Editing a minibinder against a secondary thiamine-phosphate synthase enzyme

The target, a secondary thiamine-phosphate synthase enzyme from Paenibacillus: MNLLLEVEEKLAIAQTQTHITYSFAVSDSCRKLNIDFNYSPKTLDNEVLSKEIIEHSLRKYNDGNDPIMEESWTRFLPLKNLITVSVDDPFGFRGACHRHDSEHHLFLAVGSASPGLMPGLLIQGNWSVTLSLHAIVTEVCSFELRVWEGEDAS

The starting minibinder, 66 residues long: QSPYSDEELLLLILIAFVQILMAENDSDELPSKEELREKFPEFAEEFGGKVSEEAREAFERFVENW

Folding the sequences together gives this model.
């Protein structure tokens, strides 16, 4: 295991629909690149606040102040934080994991890769991981991102 | 007062629409831009069928950034 990048940060609601990119260097000896990413919490558990947010949003989408159908707001519960991960190598895009899970364990190798990532040569040079912050619905959302090379000790 | 700006509220409901769509598809992957465009009219109809110009514009920006 050789750690290439390790980041822990806290995210705020205002960062919704923004992207954060982290760069790291890959050596000519790398045979497998691993990305571990998780964030928490997954959901906004305050149902009263969730109702207010949803109903205010729905009124904004309707042309007028007519009541939204009662109970319609419950379809949106729970409101969830949603962050996805993409990878670029020195020559461009190497894929993205578009799963909505809050925990990811991804890899890239010559002959295989995690779903959404493109297997192939691990080109020496500057690589990057981009976090796409599709939704931050909690006051704070914390994440951990680790990029490392090598095999699991399994 | 809501802890969210009006712009944030528009984005949050669009993300919630995506989450509903994913649950209806029994999928743990995000929908494509094409799927969002296909399904948004159905979503809008559930809420009275009259989408404000601001909301329509927000949807287009959302899909472009998706």
């Amino acid at each position: 295991m050789n750690l290439l990048l390790e980041v822990e940060e806290k995210l705020a609601i205002a960062q919704t629909q923004t992207h954060i990119t982290y760069s790291f260097a890959v050596s000519d000896s790398c045979r497998k690149l691993n990305i571990d990413f998780n964030y928490s919490p997954k959901t906004l558990d305050n149902e009263v606040l969730s109702k207010e947010i949803i109903e205010h949003s729905l009124r904004k989408y309707n042309d007028g102040n007519d009541p939204i159908m009662e109970e319609s707001w419950t379809r949106f519960l729970p409101l969830k934080n949603l962050i996805t991960v993409s990878v670029d190598d020195p020559f461009g895009f190497r894929g993205a994991c578009h799963r909505h899970d809050s925990e990811h364990h991804l890899f890239l190798a010559v002959g295989s890769a995690s779903p959404g990532l493109m297997p192939g040569l691990l080109i020496q040079g500057n690589w990057s991981v981009t976090l796409s912050l599709h939704a931050i619905v909690t006051e704070v959302c914390s994440f951990e991102l680790r990029v490392w090379e090598g095999e699991d000790a399994s | 007062q809501s802890p969210y700006s009006d712009e944030e509220l528009l984005l949050l409901i669009l993300i919630a629409f995506v989450q509903i769509l994913m649950a209806e598809n029994d999928s743990d992957e995000l929908p494509s831009k094409e799927e969002l465009r296909e399904k948004f009219p159905e979503f809008a109809e559930e809420f009275g069928g009259k989408v404000s110009e601001e909301a329509r514009e927000a949807f287009e920006r959302f899909v472009e950034n998706w």

The site on the target combines nonpolar and aromatic residues on helices (I13, I53, I54, Y61, F76), strand residues (Q17, L82, H134, A135) and loops rich in lysine, arginine and histidine (K42, K80, H98, R99, H100). All structures and binding effects here, however plausible, are computed rather than measured. Each mutant edits the best design so far, initially the starting binder, which has no reliably predicted position on the target.

Mutant 1. V51I enlarges a binder loop valine with no assignable contacts. The predicted interface is about as stable as before, and the edit is not kept. The added methyl group leaves the binder's placement uncertain.

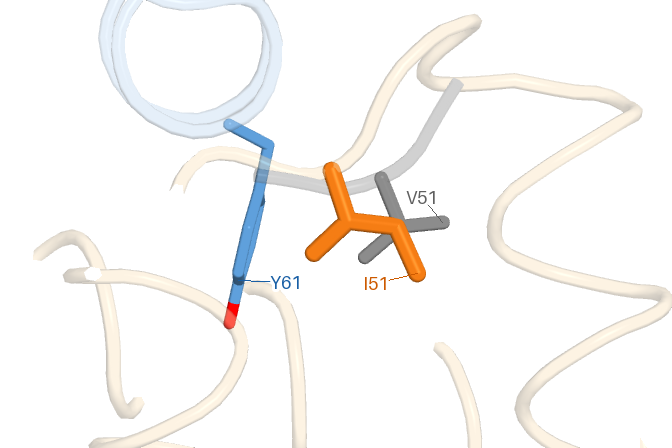
V51I near target Y61, with the old side chain gray, the new one orange and target residues blue. Here and below, any dashes link polar atoms that lie close in one sampled model; some don't hold up in repeat predictions, and the text doesn't count them.

Mutant 2. S52N replaces the next loop residue, also without known partners. Predicted engagement likely remains steady, so the starting design stays. N52 is modelled against target Y61, hydrogen bonding to the backbone of target K60 and Y61, but these contacts bring no clear advantage.

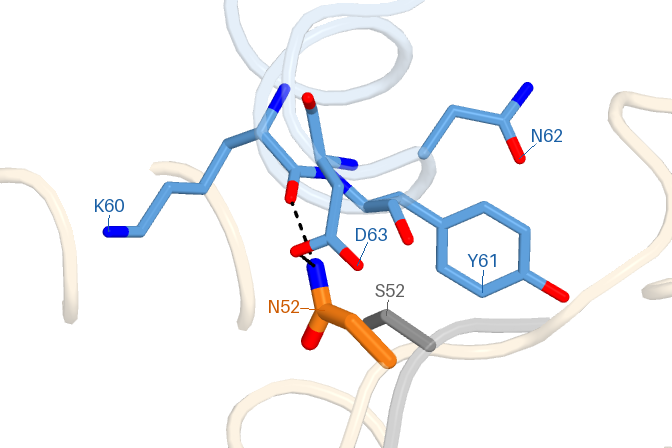
S52N with target K60, Y61, N62 and D63.

Mutant 3. L30Y puts an aromatic ring in place of a loop leucine whose contacts are unknown. It seems to leave predicted affinity unchanged and is set aside. The binder still has no dependable placement to interpret.

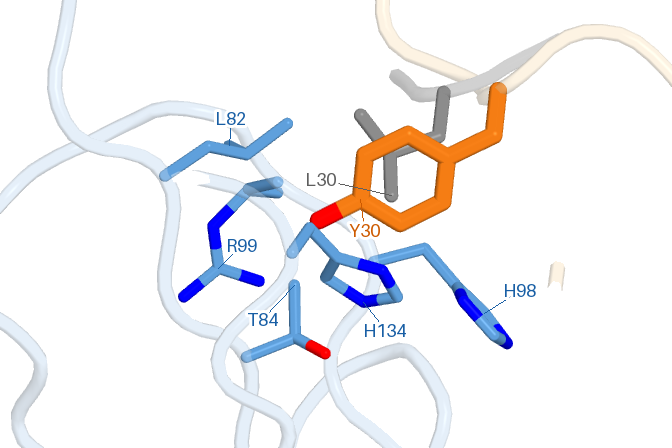
L30Y with target L82, H98, R99 and H134.

Mutant 4. Q19Y/E54K edits binder helices 1 and 3, where neither old residue has established contacts. The modelled interface is plausibly more stable, and both edits are carried forward. Y19 lies against target K42, K80, L82 and H100, hydrogen bonding to K42 and the N81 backbone, while K54 finds no lasting partner. Tyrosine's broad ring and polar tip may suit these loops, though this pair cannot separate the two edits.

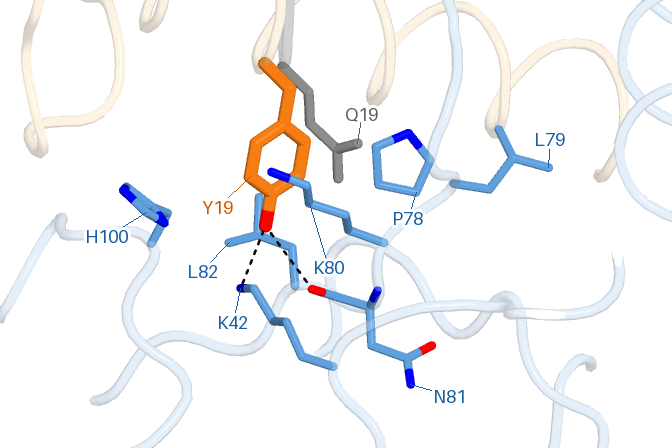
Q19Y with target K42, K80, N81, L82 and H100.

Mutant 5. P3I/A16T/E46A replaces a loop proline grazing target I13, a helix 1 alanine against target F76, and a helix 2 glutamate salt-bridged to target R75. Predicted engagement likely fades, and the edits are dropped. The binder's placement becomes uncertain again. Crowding at position 16 or the lost charge pair could contribute, but neither is tested alone.

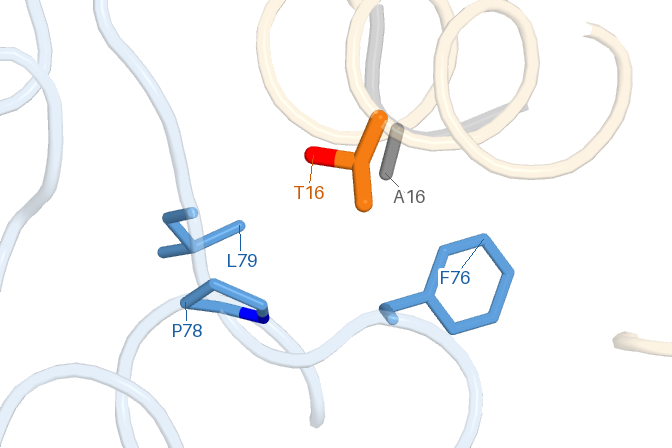
A16T with target F76, P78 and L79.

Mutant 6. I20L moves the branch point of a helix 1 side chain resting on target R75 and F76. It seems to leave computed affinity intact and is not adopted. Leucine covers the same residues, which may explain the tolerance, although binder E24 loses its salt bridge to target R75.

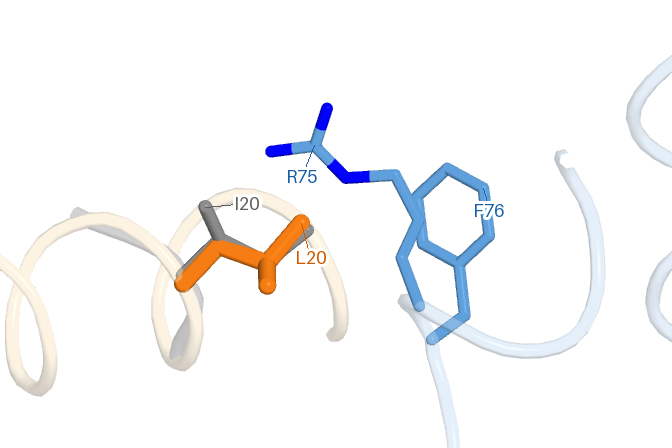
I20L with target R75 and F76.

Mutant 7. Y4I/A55L changes a loop tyrosine that touches target I13 and I53 and hydrogen bonds to the V137 backbone, plus a helix 3 alanine against target Y61. The predicted interface is less stable, so neither edit stays. I4 retains the packing but cannot form that bond, L55 loses steady contact, and binder L9 leaves target H56. Either edit might shift how the helices sit.

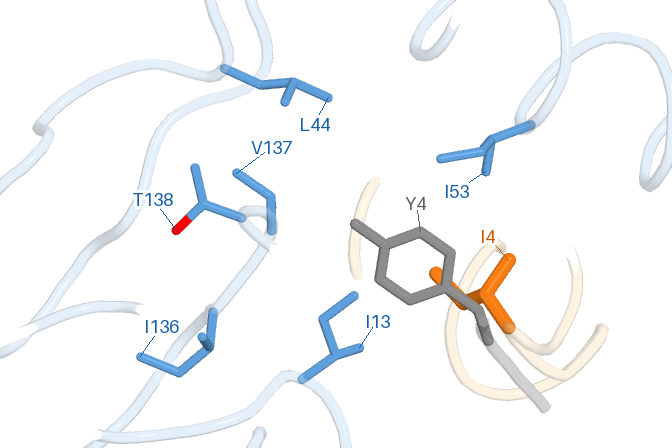
Y4I with target I13, I53 and V137.

Mutant 8. V51K puts a charge on a loop residue that only brushes target Y61 and D63. Modelled engagement likely holds steady, and valine stays. The lysine finds no regular partner, and binder S52 loses its backbone bond to target Y61. Together with V51I, this suggests that side chain 51 matters little.

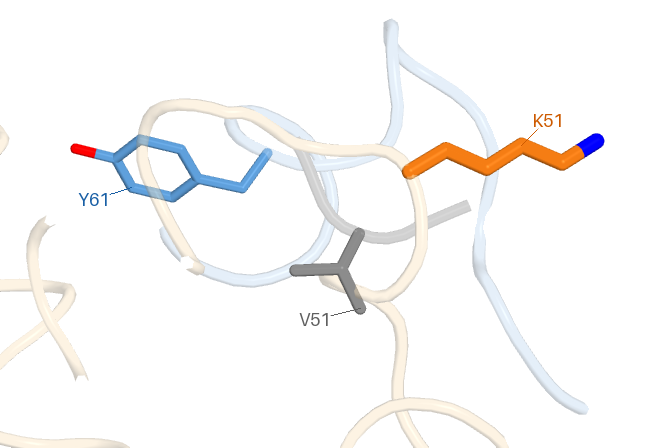
V51K with target Y61.

Mutant 9. Y19Q/I20L replaces the tyrosine among target K42, K80, L82 and H100, and the isoleucine on target R75 and F76. The pair seems to diminish predicted affinity and is discarded. Q19 touches target L79 and K80 and bonds to the K80 backbone, but misses K42 and H100. Since I20L alone is neutral, losing the tyrosine is the likelier cause.

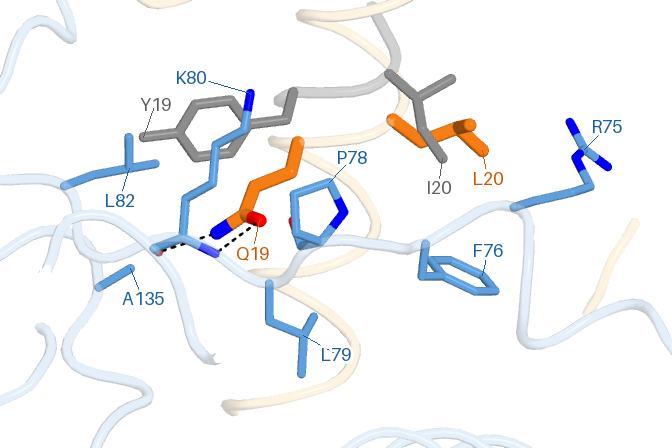
Y19Q/I20L with target R75, F76, L79 and K80.

Mutant 10. Y4F/S52F/W66T alters three loop residues: Y4 on target I13, I53 and V137, S52 bonded to the backbone of target K60 and Y61, and W66 against target H134. The computed interface is far less stable, and the mutant is rejected. No reliable placement remains. Removing two hydroxyls, adding bulk at 52 and losing a large ring could each play a part.

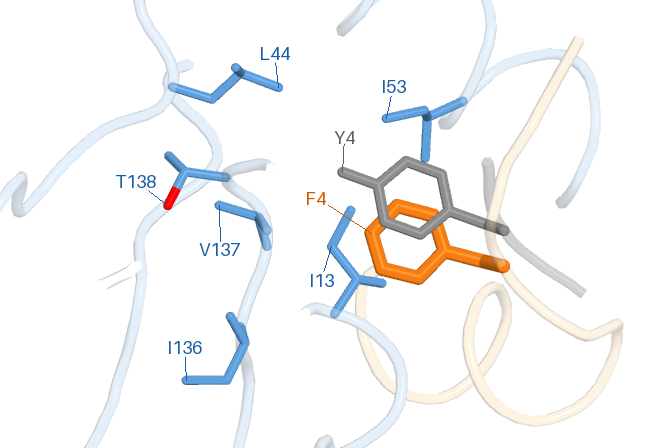
Y4F with target I13, I53 and V137.

Mutant 11. Y4W/I13L/Y19T changes the tyrosine on target I13 and I53, the binder's own I13 against target I54, S57, Y61 and F76, and the tyrosine bonded to target K42. Predicted engagement likely weakens, so nothing is kept. W4 adds target L49 and L13 trades target I54 for L58, while T19 reaches only target K80. That loss of reach echoes mutant 9, though the other edits may contribute.

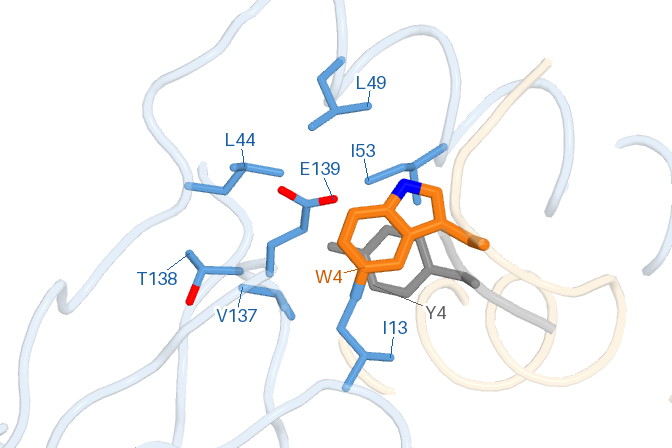
Y4W with target I13, L49 and I53.

Mutant 12. I15T puts a smaller, more polar residue where helix 1 meets target L82, H134 and A135. It seems to enhance predicted affinity and joins the best design so far. T15 touches only target A135, while binder L30 gains target R99 and H100, and binder F40 gains target Y61. Less bulk here may let other parts of the binder settle closer.

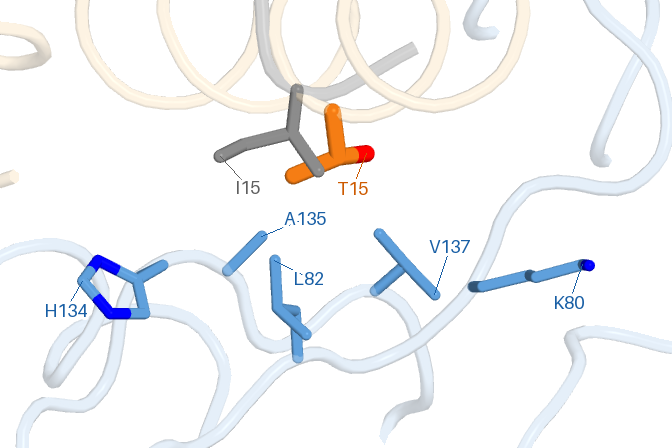
I15T with target L82, H134 and A135.

Mutant 13. L11A/I13M/F47L edits binder L11 on target T16 and Q17, binder I13 on target I54, S57, Y61 and F76, and helix 2's F47 on target L58 and Y61. The modelled interface is plausibly more stable, and all three are kept. A11 retains target Q17, M13 all its partners but Y61, and L47 only Y61, while binder D6 gains a backbone hydrogen bond with target Y61. Smaller or more flexible side chains may ease the fit, but the credit belongs to the set.

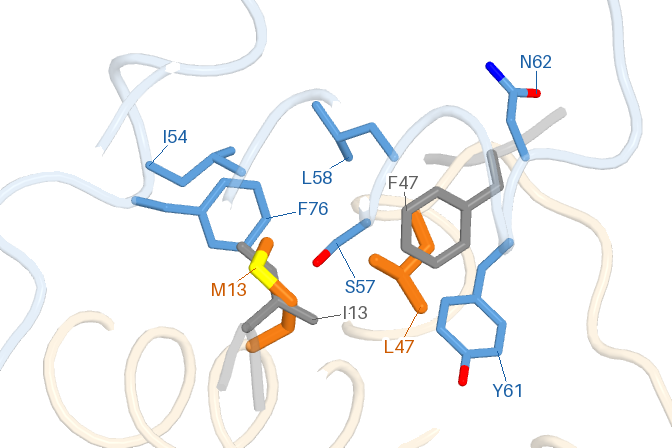
I13M/F47L with target I54, S57, L58, Y61 and F76.

Mutant 14. E7R/L10V reverses a helix 1 charge at the fringe of target Y61 and shortens a leucine resting on that ring. Computed engagement likely fades, and both edits are dropped. R7 merely skims target T16 and Q17, and V10 still meets Y61, so these contacts explain little. Valine's lower helix propensity or added positive charge near a basic site might be responsible.

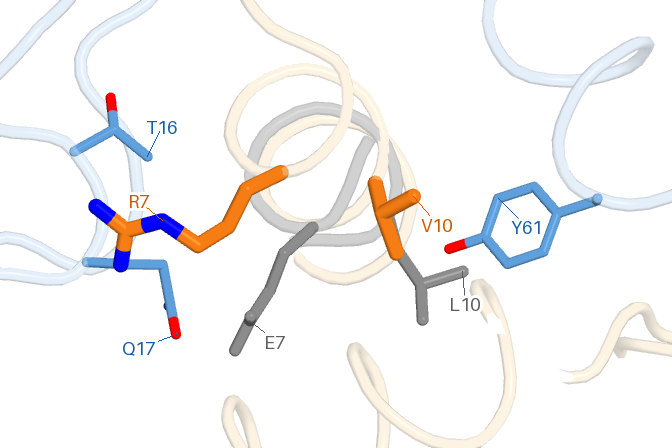
E7R/L10V with target T16, Q17 and Y61.

Mutant 15. Y19I replaces the ring that lies against target K42, K80 and H100 and bonds to K42 and the N81 backbone. It seems to diminish predicted affinity sharply, so tyrosine stays. I19 reaches only target K80, and binder L30 and W66 lose target H100 and H98, respectively. This edit isolates position 19: like glutamine and threonine, isoleucine apparently cannot span these loops as tyrosine does.

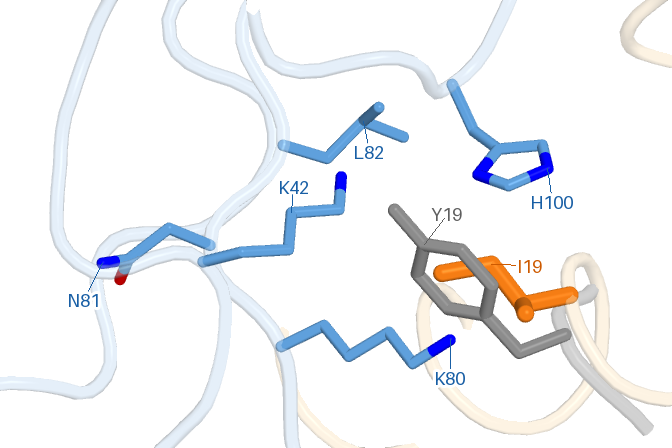
Y19I with target K42, K80, N81 and H100.

Mutant 16. L14F enlarges a helix 1 residue with no persistent target contact. The predicted interface is plausibly as stable as before, and leucine is retained. Phenylalanine finds no partner either, probably because this position lies outside the binding face.

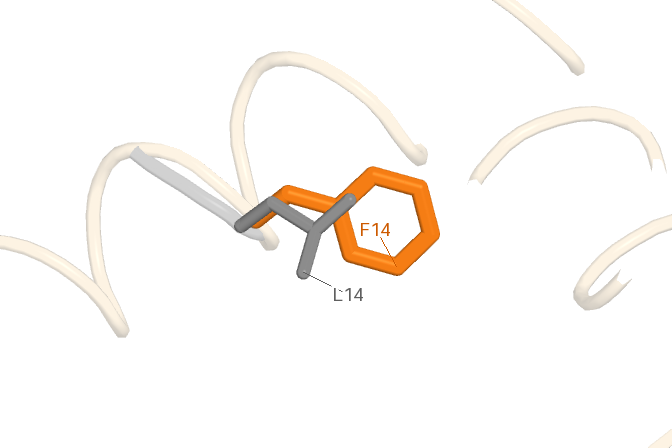
L14F, with no target residue close enough to be drawn.

Mutant 17. Y4F/I20V trims the tyrosine on target I13 and I53 and the isoleucine on target R75 and F76. Modelled engagement likely remains steady, and the pair is not adopted. Both new residues keep those partners. Y4 already lacks its bond to target V137 here, so its hydroxyl looks dispensable. This hints that S52F or W66T hurts mutant 10, although the background differs.

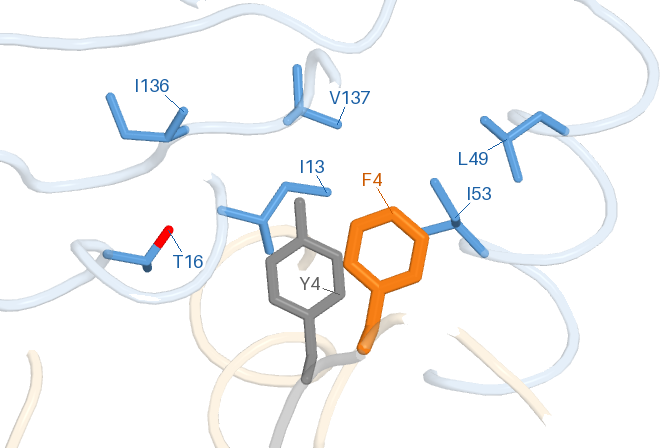
Y4F with target I13, L49, I53 and V137.

Mutant 18. T15K/E29D/F62K changes the threonine on target L82 and A135, a loop glutamate grazing target R99, and a helix 3 phenylalanine on target Q17. The set seems to reduce computed affinity greatly and is discarded. Yet K15 keeps its partners, D29 forms a salt bridge with target R99, and K62 bonds to target H134. The contacts do not explain the loss, though confining a long, charged lysine at position 15 could be costly.

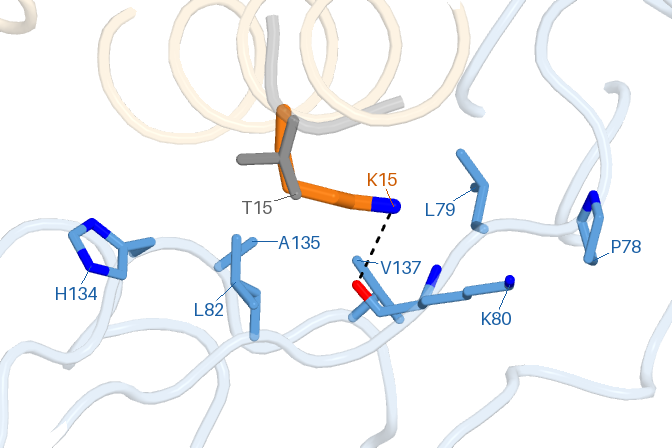
T15K with target K80, L82, H134 and A135.

Mutant 19. L12M replaces a helix 1 leucine touching target A135 and V137. The predicted interface is plausibly more stable, and the edit is kept. M12 gives up target A135, holds V137 and reaches target I13 and I53, while binder E7 and E8 gain target Q17 and I13, respectively. A flexible, unbranched chain may follow this nonpolar patch better.

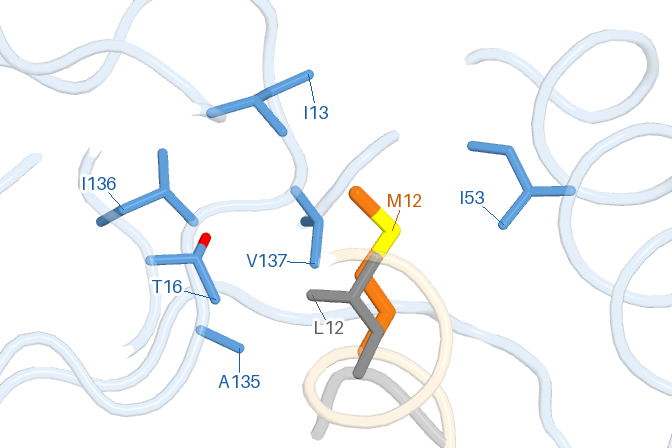
L12M with target I13, I53, A135 and V137.

The best design overall is mutant 19, which carries L11A/L12M/I13M/I15T/Q19Y/F47L/E54K. It has a confidently modelled interface and is predicted to be far better than the start.

Its sequence: QSPYSDEELLAMMLTAFVYILMAENDSDELPSKEELREKFPEFAEELGGKVSEKAREAFERFVENW

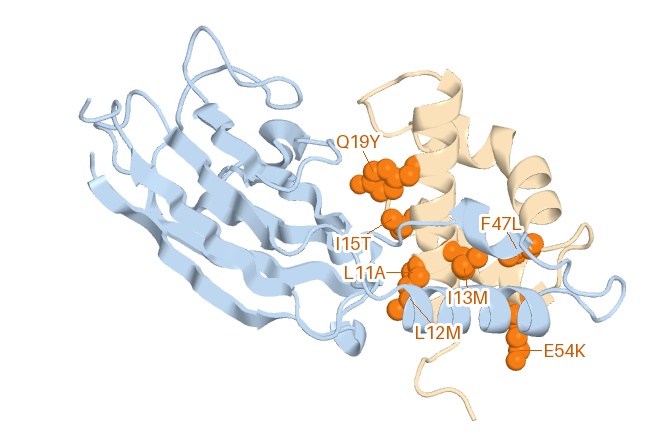
The whole final complex, with the target pale blue, the binder pale orange and side chains that differ from the start as orange spheres.

The predictions favor a binder whose helix 1 carries the interface. The clearest preference is tyrosine at 19, lying against target K80 and H100 and hydrogen bonding to K42. Single edits also support flexible methionine at 12, across target I13, I53 and V137, and small threonine at 15, beside target L82 and A135. Binder A11, M13 and L47 are supported only as a group, and K54 only alongside Y19. Position 20 accepts isoleucine, leucine or valine against target R75 and F76, and position 4 accepts tyrosine or phenylalanine against target I13 and I53.

Around this core, the final model pairs binder D6 with target K60 and binder E24 and E46 with target R75, and sets binder L30 and W66 against the target's histidines. Small binder residues sit on the target's rings, A16 on F76 and S52 and A55 on Y61. The predictions argue most directly against replacing Y19. More tentatively, since the evidence comes from combined edits, they disfavor enlarging those small residues, removing E46 or W66, and placing positive charge at 7, 15 or 62.